# Reading a nanobody interface with a DUF503 protein, mutation by mutation

The target, a DUF503 domain-containing protein from Atribacterota: MRIGAGQVLLSIPESFSLKDKRRIMNSIKQRLKNRFNLSVIEINPDIAWNQGLIGFACVGEDEMTVKHMIDQIGRFMEDDGRYEIIQFNIQIY

The starting binder, a nanobody (VHH): QLQLVESGGGLVQAGGSMRLSCAASRNIINLDMGWHRQAPGKQRELVAKIEGTTITYADSVKGRFTISRDNTKNTVYLQMNSLKVEDTAVYYCAAKVPFLTREYWGQGTQVTVSS

Predicted complex (target, then binder):
Amino acid sequence: MRIGAGQVLLSIPESFSLKDKRRIMNSIKQRLKNRFNLSVIEINPDIAWNQGLIGFACVGEDEMTVKHMIDQIGRFMEDDGRYEIIQFNIQIY
Amino acid sequence: QLQLVESGGGLVQAGGSMRLSCAASRNIINLDMGWHRQAPGKQRELVAKIEGTTITYADSVKGRFTISRDNTKNTVYLQMNSLKVEDTAVYYCAAKVPFLTREYWGQGTQVTVSS
């Protein structure tokens, strides 16, 4: 059993208010939870006006399974036009 | 999304020098970036890349080409010295976010080396 953990820094150029940012970040988290079997949170919600930092964790049978799921998560997130991925930092335990 | 624009290509005599630039539409500090080239009738090949602090060169350009980056200008450079006719190609800038598989490409800039 292996655990994949990720931190994803997002730029959200269409966010013009704290309310807009919160709405967009909650939508991103919910879409991830709906598509993947993972735990997801927002890290440091006050980091910047138009930026968001997401943390997630997932579990797999082995390292290859975890890497594949992380690849799928990355591709899923890259297809969302509401933000740009600035960093995608991964650790496997 | 990330856009890359190459510049600095053109015609140069063999033995000459040329510097290519690649301007990115965002901060590049955490991107993997590099240069590829494609000569007529040949496959695109890696020329040089920067991944974090690691720099890699193709054997055919070692000692002649230098890749560098200026994070304050969001620009990657390729300094080409001692140019040969066989360096004639379209040069492409490429970038990716580490751990992701999507690659971003510029439109390319023509480099022509005359004898």
């Amino acid at each position: 059993m292996r655990i994949g953990a990720g931190q994803v820094l997002l730029s959200i150029p269409e966010s013009f208010s704290l309310k807009d940012k919160r709405r967009i970040m909650n939508s991103i988290k919910q879409r991830l939870k709906n598509r993947f079997n993972l735990s997801v949170i927002e890290i440091n919600p006050d980091i910047a006006w138009n930026q968001g930092l997401i943390g997630f964790a997932c579990v797999g049978e082995d390292e290859m399974t975890v890497k594949h799921m992380i690849d799928q998560i990355g591709r899923f997130m890259e297809d969302d036009g509401r933000y740009e991925i600035i960093q995608f930092n991964i650790q496997i335990y | 999304q990330l856009q890359l624009v190459e510049s600095g290509g053109g015609l140069v005599q063999a033995g000459g020098s040329m510097r290519l630039s690649c301007a990115a539409s965002r901060n590049i500090i955490n991107l993997d970036m590099g240069w590829h080239r494609q000569a007529p009738g040949k496959q695109r090949e890696l020329v040089a890349k920067i991944e974090g602090t690691t720099i890699t060169y193709a054997d055919s350009v070692k000692g002649r080409f230098t890749i560098s980056r200026d994070n304050t200008k969001n620009t990657v450079y390729l300094q080409m010295n001692s140019l040969k006719v066989e360096d004639t190609a379209v040069y492409y800038c490429a970038a990716k976010v580490p751990f992701l598989t999507r690659e971003y490409w510029g439109q390319g800039t023509q480099v022509t080396v005359s004898s």

The site combines a helical stretch of the target, from Lys67 to Asp79, with a strand running from Glu84 to Ile92. The helix offers charged side chains around the small Gly74, while the strand offers backbone hydrogen bonds and hydrophobic residues such as Ile85, Phe88 and Ile90. The nanobody approaches with its CDR1 and CDR3 loops. Residues are numbered sequentially, not by an antibody scheme.

Every structure and effect described here is computed, and none has been confirmed by experiment. Each mutant is built on the baseline, the best design so far, and compared with it.

## 1. T101E

T101E, in CDR3, is predicted to weaken binding. The binder's Thr101 only grazes the target's Arg75, and with glutamate there the complex cannot be modelled reliably. Pairing with Arg75 might look attractive, but the same helix carries Asp71 and Glu78, which may repel an added negative charge. Threonine stays.

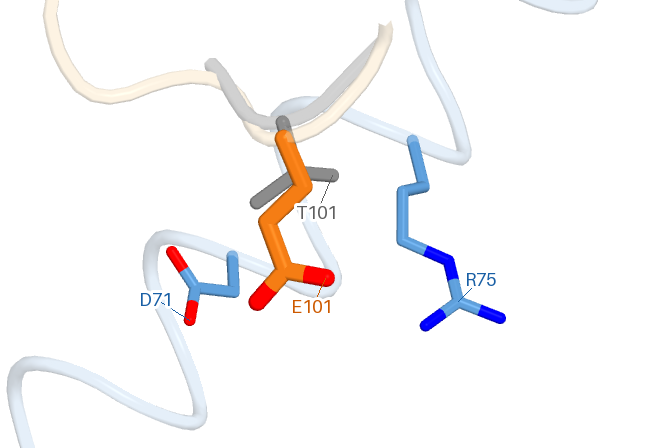
T101E laid onto the earlier pose, with the old side chain gray, the new one orange, and the target's Asp71 and Arg75 blue. The close-ups each come from a single predicted structure, whose polar contacts are dashed; the description keeps to bonds found in a majority of the models.

## 2. R26I

The CDR1 mutant R26I ranks worse than the baseline. The binder's Arg26 hydrogen-bonds to the target backbone at Ile85 and Ile86 and rests against Ile86. An isoleucine side chain offers hydrophobic surface but cannot donate hydrogen bonds. That is a plausible cost, although the mutant has no dependable pose in which to check it.

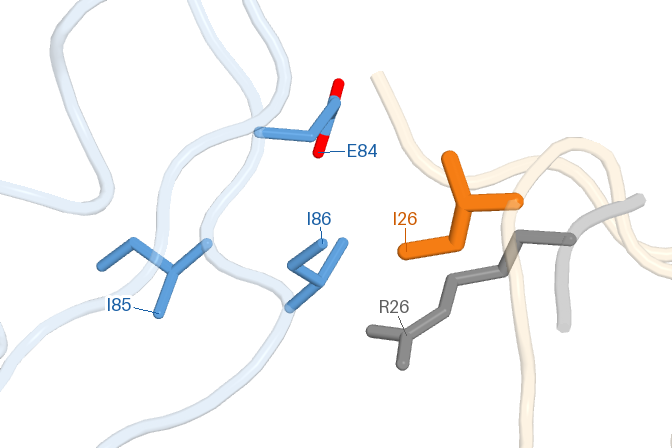
R26I beside the target's Glu84, Ile85 and Ile86.

## 3. R26N

R26N, at the same position, is computed to be unfavorable. Asparagine can donate hydrogen bonds, but it is uncharged and much shorter than arginine, so it may not reach the target strand. The nanobody's placement becomes uncertain, suggesting that polarity alone is not enough here.

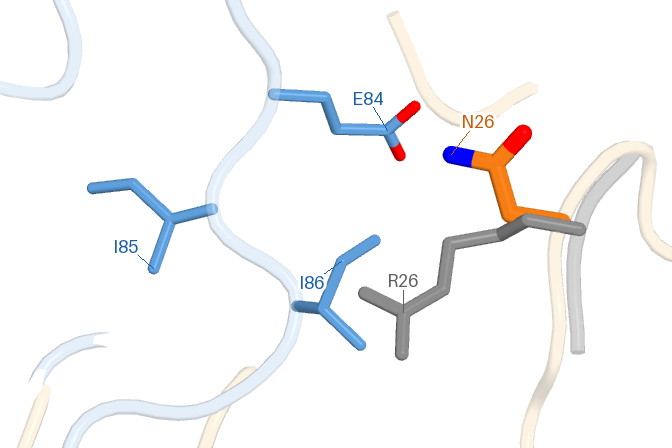
R26N overlaid on the earlier pose, with the target's Glu84, Ile85 and Ile86.

## 4. R102Y

In CDR3, R102Y is predicted to be harmful. The binder's Arg102 lies against the target's Glu78, hydrogen-bonds to its backbone and forms a salt bridge with neighboring Asp79. Tyrosine yields no trustworthy arrangement, probably because a neutral ring is a poor partner for this acidic end of the helix.

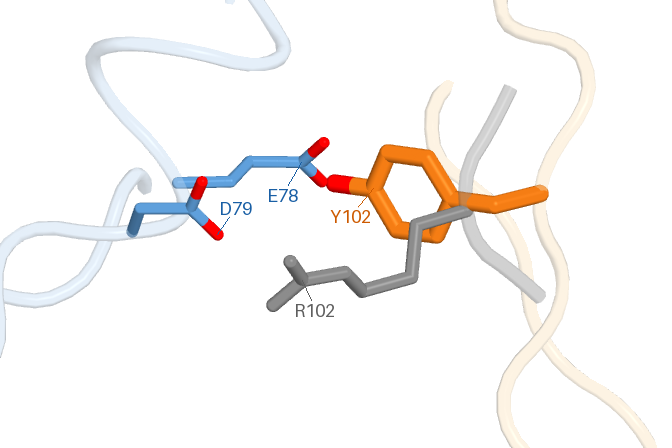
R102Y overlaid on the earlier pose, with the target's Glu78 and Asp79.

## 5. R102K

R102K ranks about level with the baseline. Lysine gives up the salt bridge to the target's Asp79, but hydrogen-bonds to the target's Glu78 through its own backbone. The binder's Thr101 also gains hydrogen bonds to Glu78, while Arg26 loses its bond to the target's Ile85. Set beside tyrosine, lysine suggests that a flexible, positive side chain matters more than one particular salt bridge. With no clear gain, arginine stays.

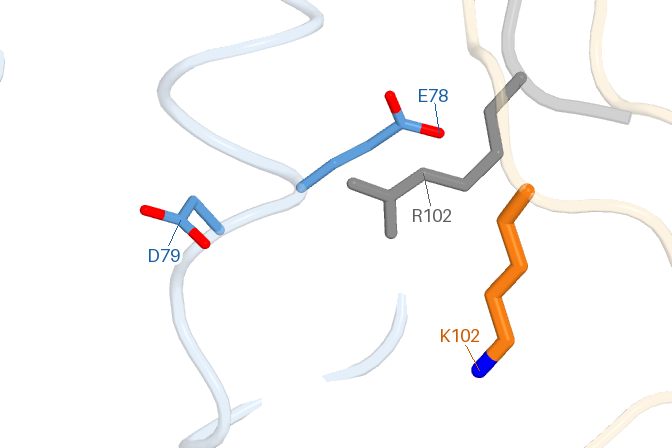
R102K next to the target's Glu78 and Asp79.

## 6. R26Y

Back in CDR1, R26Y is predicted to weaken binding. Tyrosine is large and has a hydroxyl, yet the mutant settles into no convincing pose. A rigid, neutral ring presumably cannot present a donor to the target backbone at Ile85 and Ile86 as the flexible arginine does.

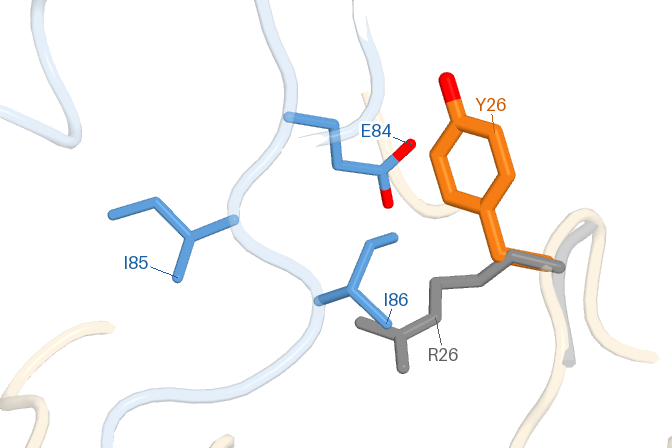
R26Y placed on the earlier pose, with the target's Glu84, Ile85 and Ile86.

## 7. P98M

The CDR3 mutation P98M is computed to be unfavorable. The binder's Pro98 merely brushes the target's Phe88, so direct contacts hardly explain why the mutant cannot be placed reliably. Proline restricts the backbone, and it may hold the loop in a shape that presents its neighbors to the target.

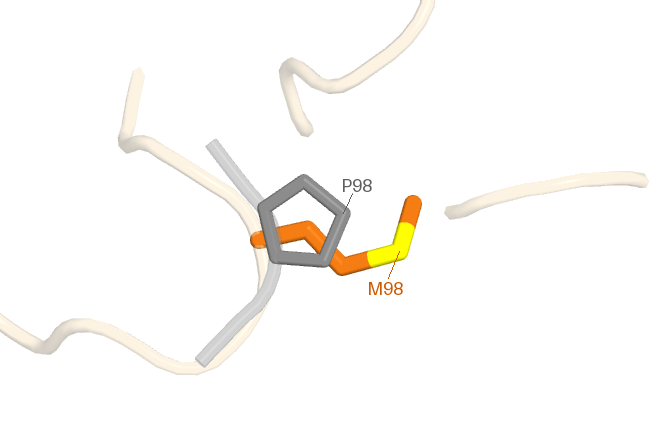
P98M, with no target residue close enough to be drawn.

## 8. R26L

With R26L, the design ranks worse. Leucine cannot reproduce arginine's side-chain hydrogen bonds to the target strand, and no clear binding mode emerges. Aliphatic, small polar and aromatic replacements have all fallen short, which points to arginine's combination of reach, charge and donor groups.

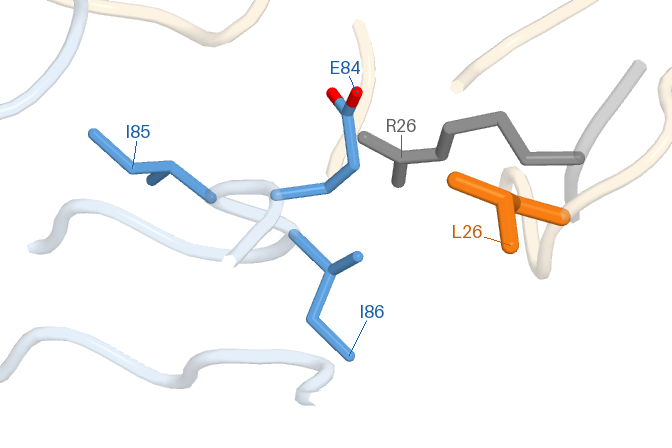
R26L near the target's Glu84, Ile85 and Ile86.

## 9. F99Y

F99Y, in CDR3, is predicted to be harmless but no real improvement. Either ring sits against the target's Phe88 and Ile90, so this hydrophobic patch seems to tolerate the hydroxyl. Elsewhere, the binder's Thr101 gains hydrogen bonds to the target's Glu78, while its Arg26 and Arg102 lose bonds to the target backbone and its Asn30 leaves the target's Gln87. Phenylalanine is retained.

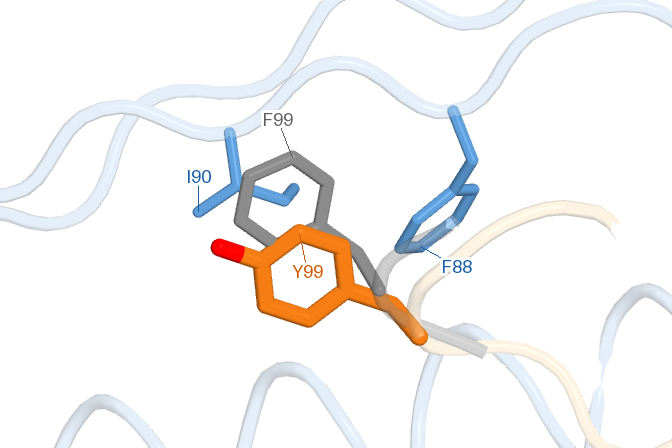
F99Y with the target's Phe88 and Ile90.

## 10. N30S

The CDR1 mutation N30S leaves predicted binding about unchanged. Serine keeps asparagine's contact with the target's Gln87 and adds a hydrogen bond to the backbone of Ile86 beside it, while the binder's Thr101 engages the target's Asp71. However, the binder's Arg26 and Leu100 lose some packing on the strand, and its Arg102 loses a hydrogen bond. Gains and losses appear to cancel, and the mutation is not kept.

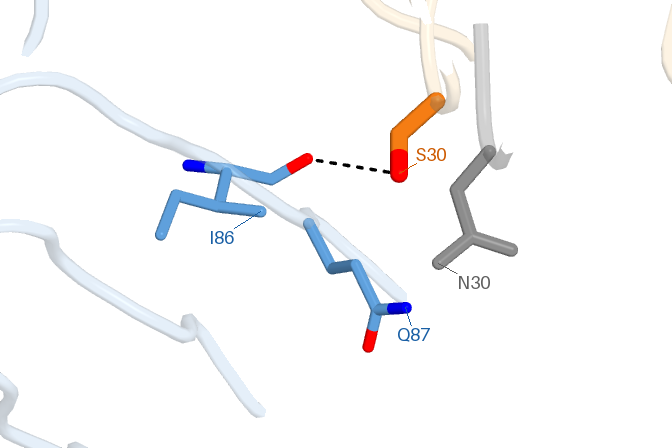
N30S alongside the target's Ile86 and Gln87.

## 11. L100I

L100I, in CDR3, is predicted to strengthen binding. Leucine touches the target's Gly74, Glu78, Ile85 and Phe88, spanning helix and strand. Isoleucine trades Ile85 for Arg75 and keeps the rest. It is the same size but branches nearer the backbone, which may fit better over the space left by Gly74.

Other contacts shift too. The binder's Gln1 gains hydrogen bonds to the target backbone at Asp80 and Tyr83, and its Thr101 bonds to the target's Asp71, while its Arg26, Asn30 and Arg102 give up some contact. The benefit may therefore extend beyond local fit. L100I enters the baseline.

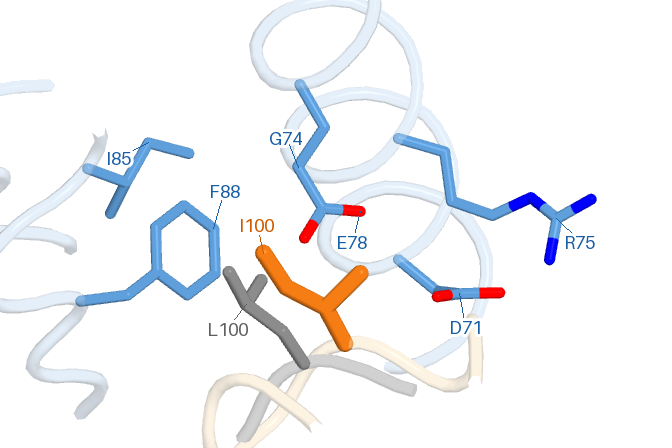
L100I among the target's Asp71, Gly74, Arg75, Glu78, Ile85 and Phe88.

## 12. F99E

F99E ranks worse than the new baseline. The binder's Phe99 leans on the target's Phe88 and Ile90, whereas the mutant is modelled in a different pose. There Glu99 contacts the target's Arg23, Ile24 and Ser27 and forms a salt bridge with its Arg82. A charge probably suits the original hydrophobic patch poorly, and new contacts on another surface need not signal progress.

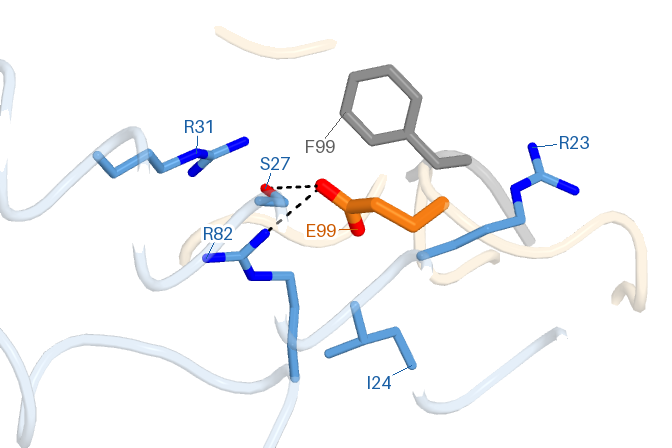
F99E with the old binder laid onto the new pose, showing the target's Arg23, Ile24, Ser27, Arg31 and Arg82.

## 13. V97H

The CDR3 mutation V97H is computed to be favorable. In the current baseline, the binder's Val97 rests on the target's Phe88. Histidine keeps that contact, extends to the target's Ile85 and hydrogen-bonds to its backbone. A ring that both packs and bonds seems well matched to a strand with hydrophobic side chains and an accessible backbone.

The binder's Asn30 also regains the target's Gln87, although Gln1 loses its new hydrogen bonds and the binder's Tyr104 no longer packs against the target's Glu78. The baseline now carries V97H and L100I.

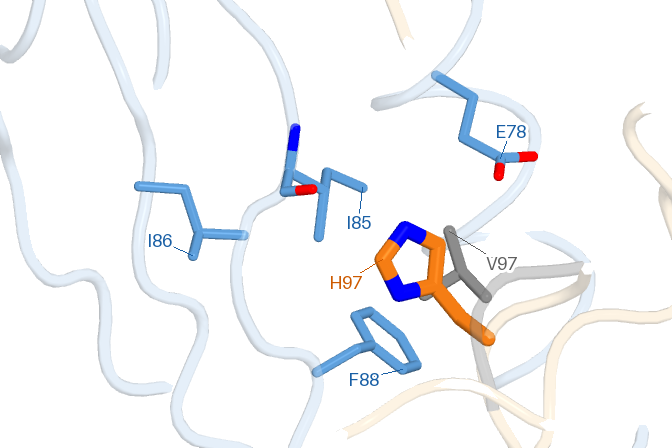
V97H with the target's Glu78, Ile85, Ile86 and Phe88.

## 14. I55L

In CDR2, I55L is computed to be roughly neutral. Neither side chain makes lasting contact with the target, so exchanging similar hydrophobic residues presumably changes little. Isoleucine remains.

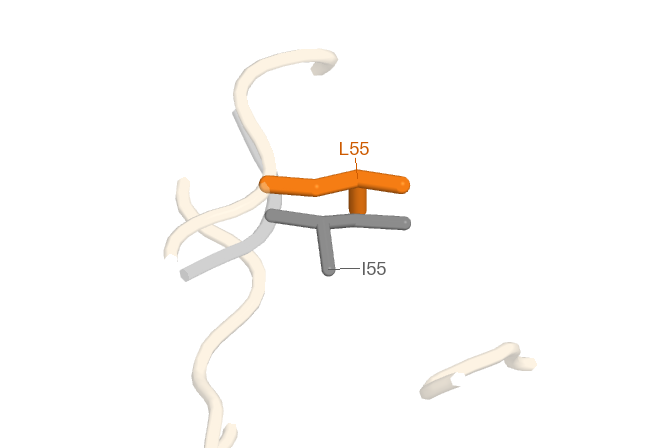
I55L, with no target residue near enough to show.

## 15. K96R

K96R, near the start of CDR3, ranks far worse. The binder's Lys96 has no persistent target contact and the mutant has no reliable pose, so contacts do not explain the result. Because charge is preserved, one possibility is that arginine's broader tip disturbs the loop's own structure.

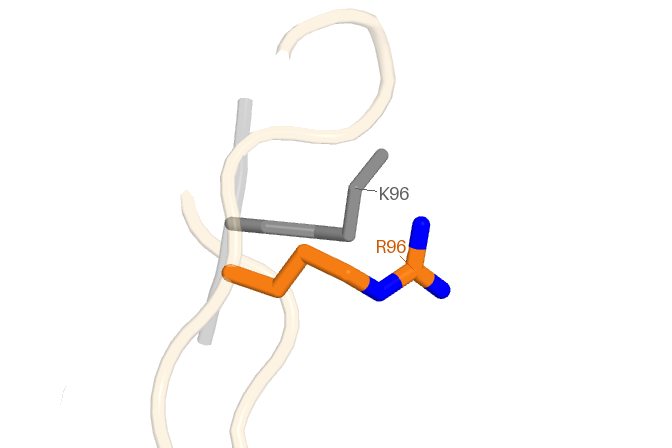
K96R, with no target residue within drawing range.

## 16. Y104D

Y104D, at the end of CDR3, is predicted to weaken binding sharply. The binder's Tyr104 hydrogen-bonds to the target's Glu78, and with aspartate the complex is poorly defined. The mutation removes both ring and donor and adds negative charge near an acidic patch, any of which could contribute.

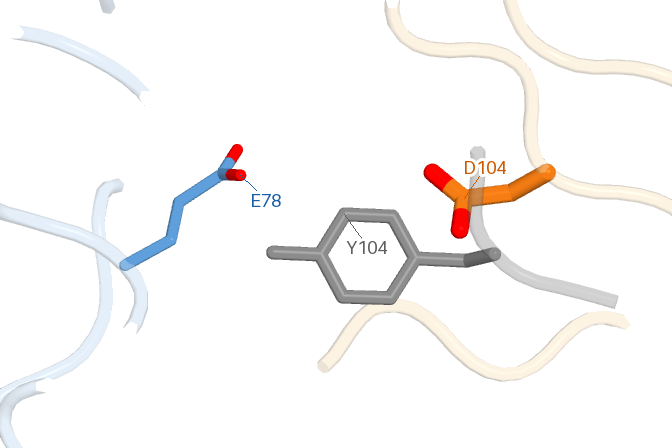
Y104D and the target's Glu78.

## 17. I100M

I100M is computed to be strongly unfavorable. The binder's Ile100 nestles among the target's Gly74, Arg75, Glu78 and Phe88, but the methionine mutant finds no secure placement. Leucine and isoleucine are both accommodated, so the spot seems to prefer a compact, branched side chain to a longer, flexible one, even when it is hydrophobic.

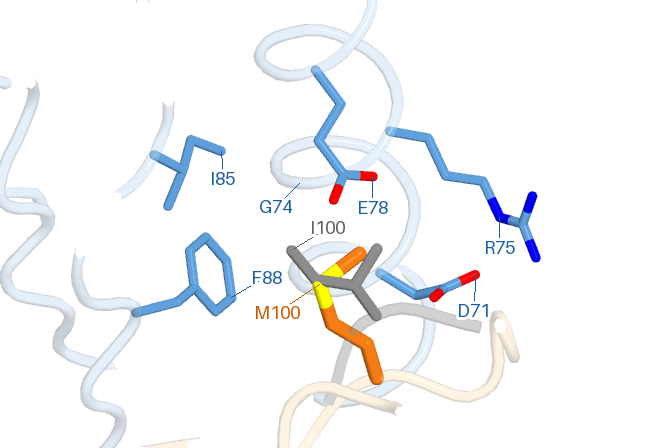
I100M among the target's Asp71, Gly74, Arg75, Glu78, Ile85 and Phe88.

## 18. R102W

R102W is predicted to be very harmful. In this baseline, the binder's Arg102 forms salt bridges with the target's Glu78 and Asp79, despite lying near the target's Arg75. Tryptophan removes that like-charge pairing, but it also forfeits the salt bridges and adds bulk, and the pose becomes uncertain. As with tyrosine, the lost positive charge is a likely cause.

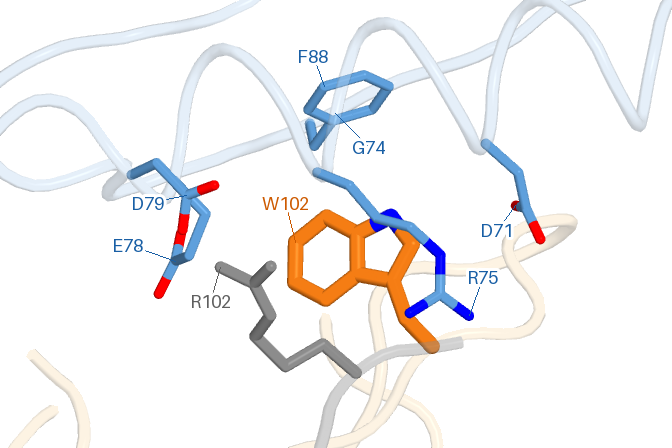
R102W with target residues including Arg75, Glu78 and Asp79.

## 19. E103L

The CDR3 mutation E103L is predicted to be helpful and joins the baseline. Neither glutamate nor leucine touches the target consistently, so direct contacts offer no explanation. Removing a negative charge may ease the approach to an acidic site, or leucine may support the loop's shape.

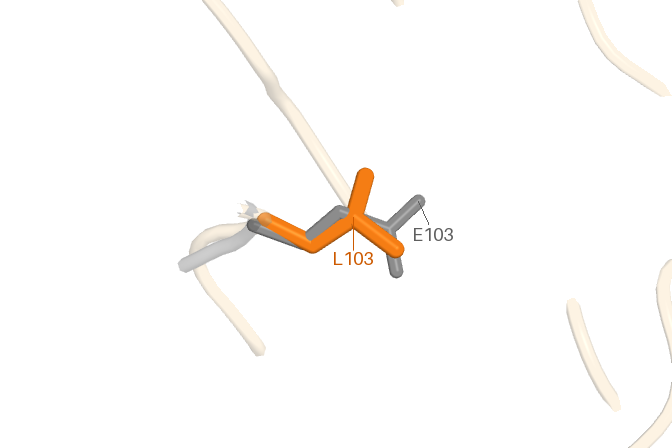
E103L, with no target residue close enough to appear.

## The final design and what the target wants

The best design combines V97H, L100I and E103L. It ranks far better than the starting nanobody, and its interface is predicted with confidence.

Final sequence: QLQLVESGGGLVQAGGSMRLSCAASRNIINLDMGWHRQAPGKQRELVAKIEGTTITYADSVKGRFTISRDNTKNTVYLQMNSLKVEDTAVYYCAAKHPFITRLYWGQGTQVTVSS

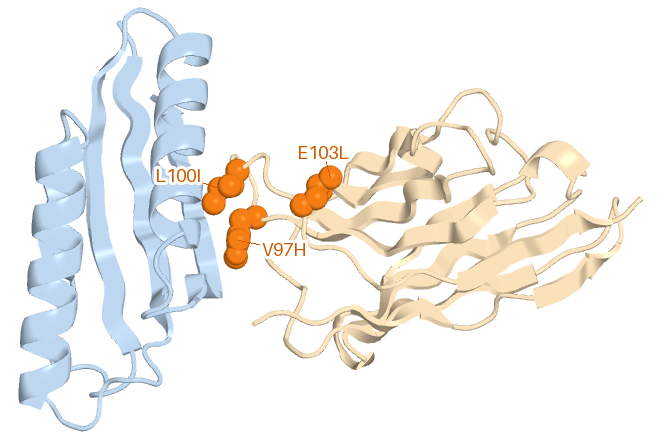
The whole final complex, with the target pale blue, the binder pale orange, and side chains that differ from the start as orange spheres.

The predictions favor a CDR3 that bridges the target's helix and strand. At its center, binder position 100 wants a branched hydrophobic residue, preferably isoleucine, against the target's Gly74 and Phe88. Position 99 suits an aromatic ring, which in the final model meets the target's Lys67 and Ile90. Histidine at 97 combines packing with a hydrogen bond to the strand.

Around that center, the favored side chains complement the target's polar groups. The binder's Arg26 reaches the backbone of the target's Ile85 and, in the final model, pairs with its Glu84. Along the helix, the predictions prefer a flexible positive residue at 102 near the target's Glu78 and Asp79, tyrosine at 104 bonding to Glu78, and threonine at 101 bonding to the target's Asp71 and Arg75.

They disfavor acidic residues at binder positions 99, 101, 103 and 104, aromatic rings at 102, methionine at 100 and every tested replacement of Arg26. They also favor keeping the binder's Lys96 and Pro98, which appear to matter despite having little or no contact with the target.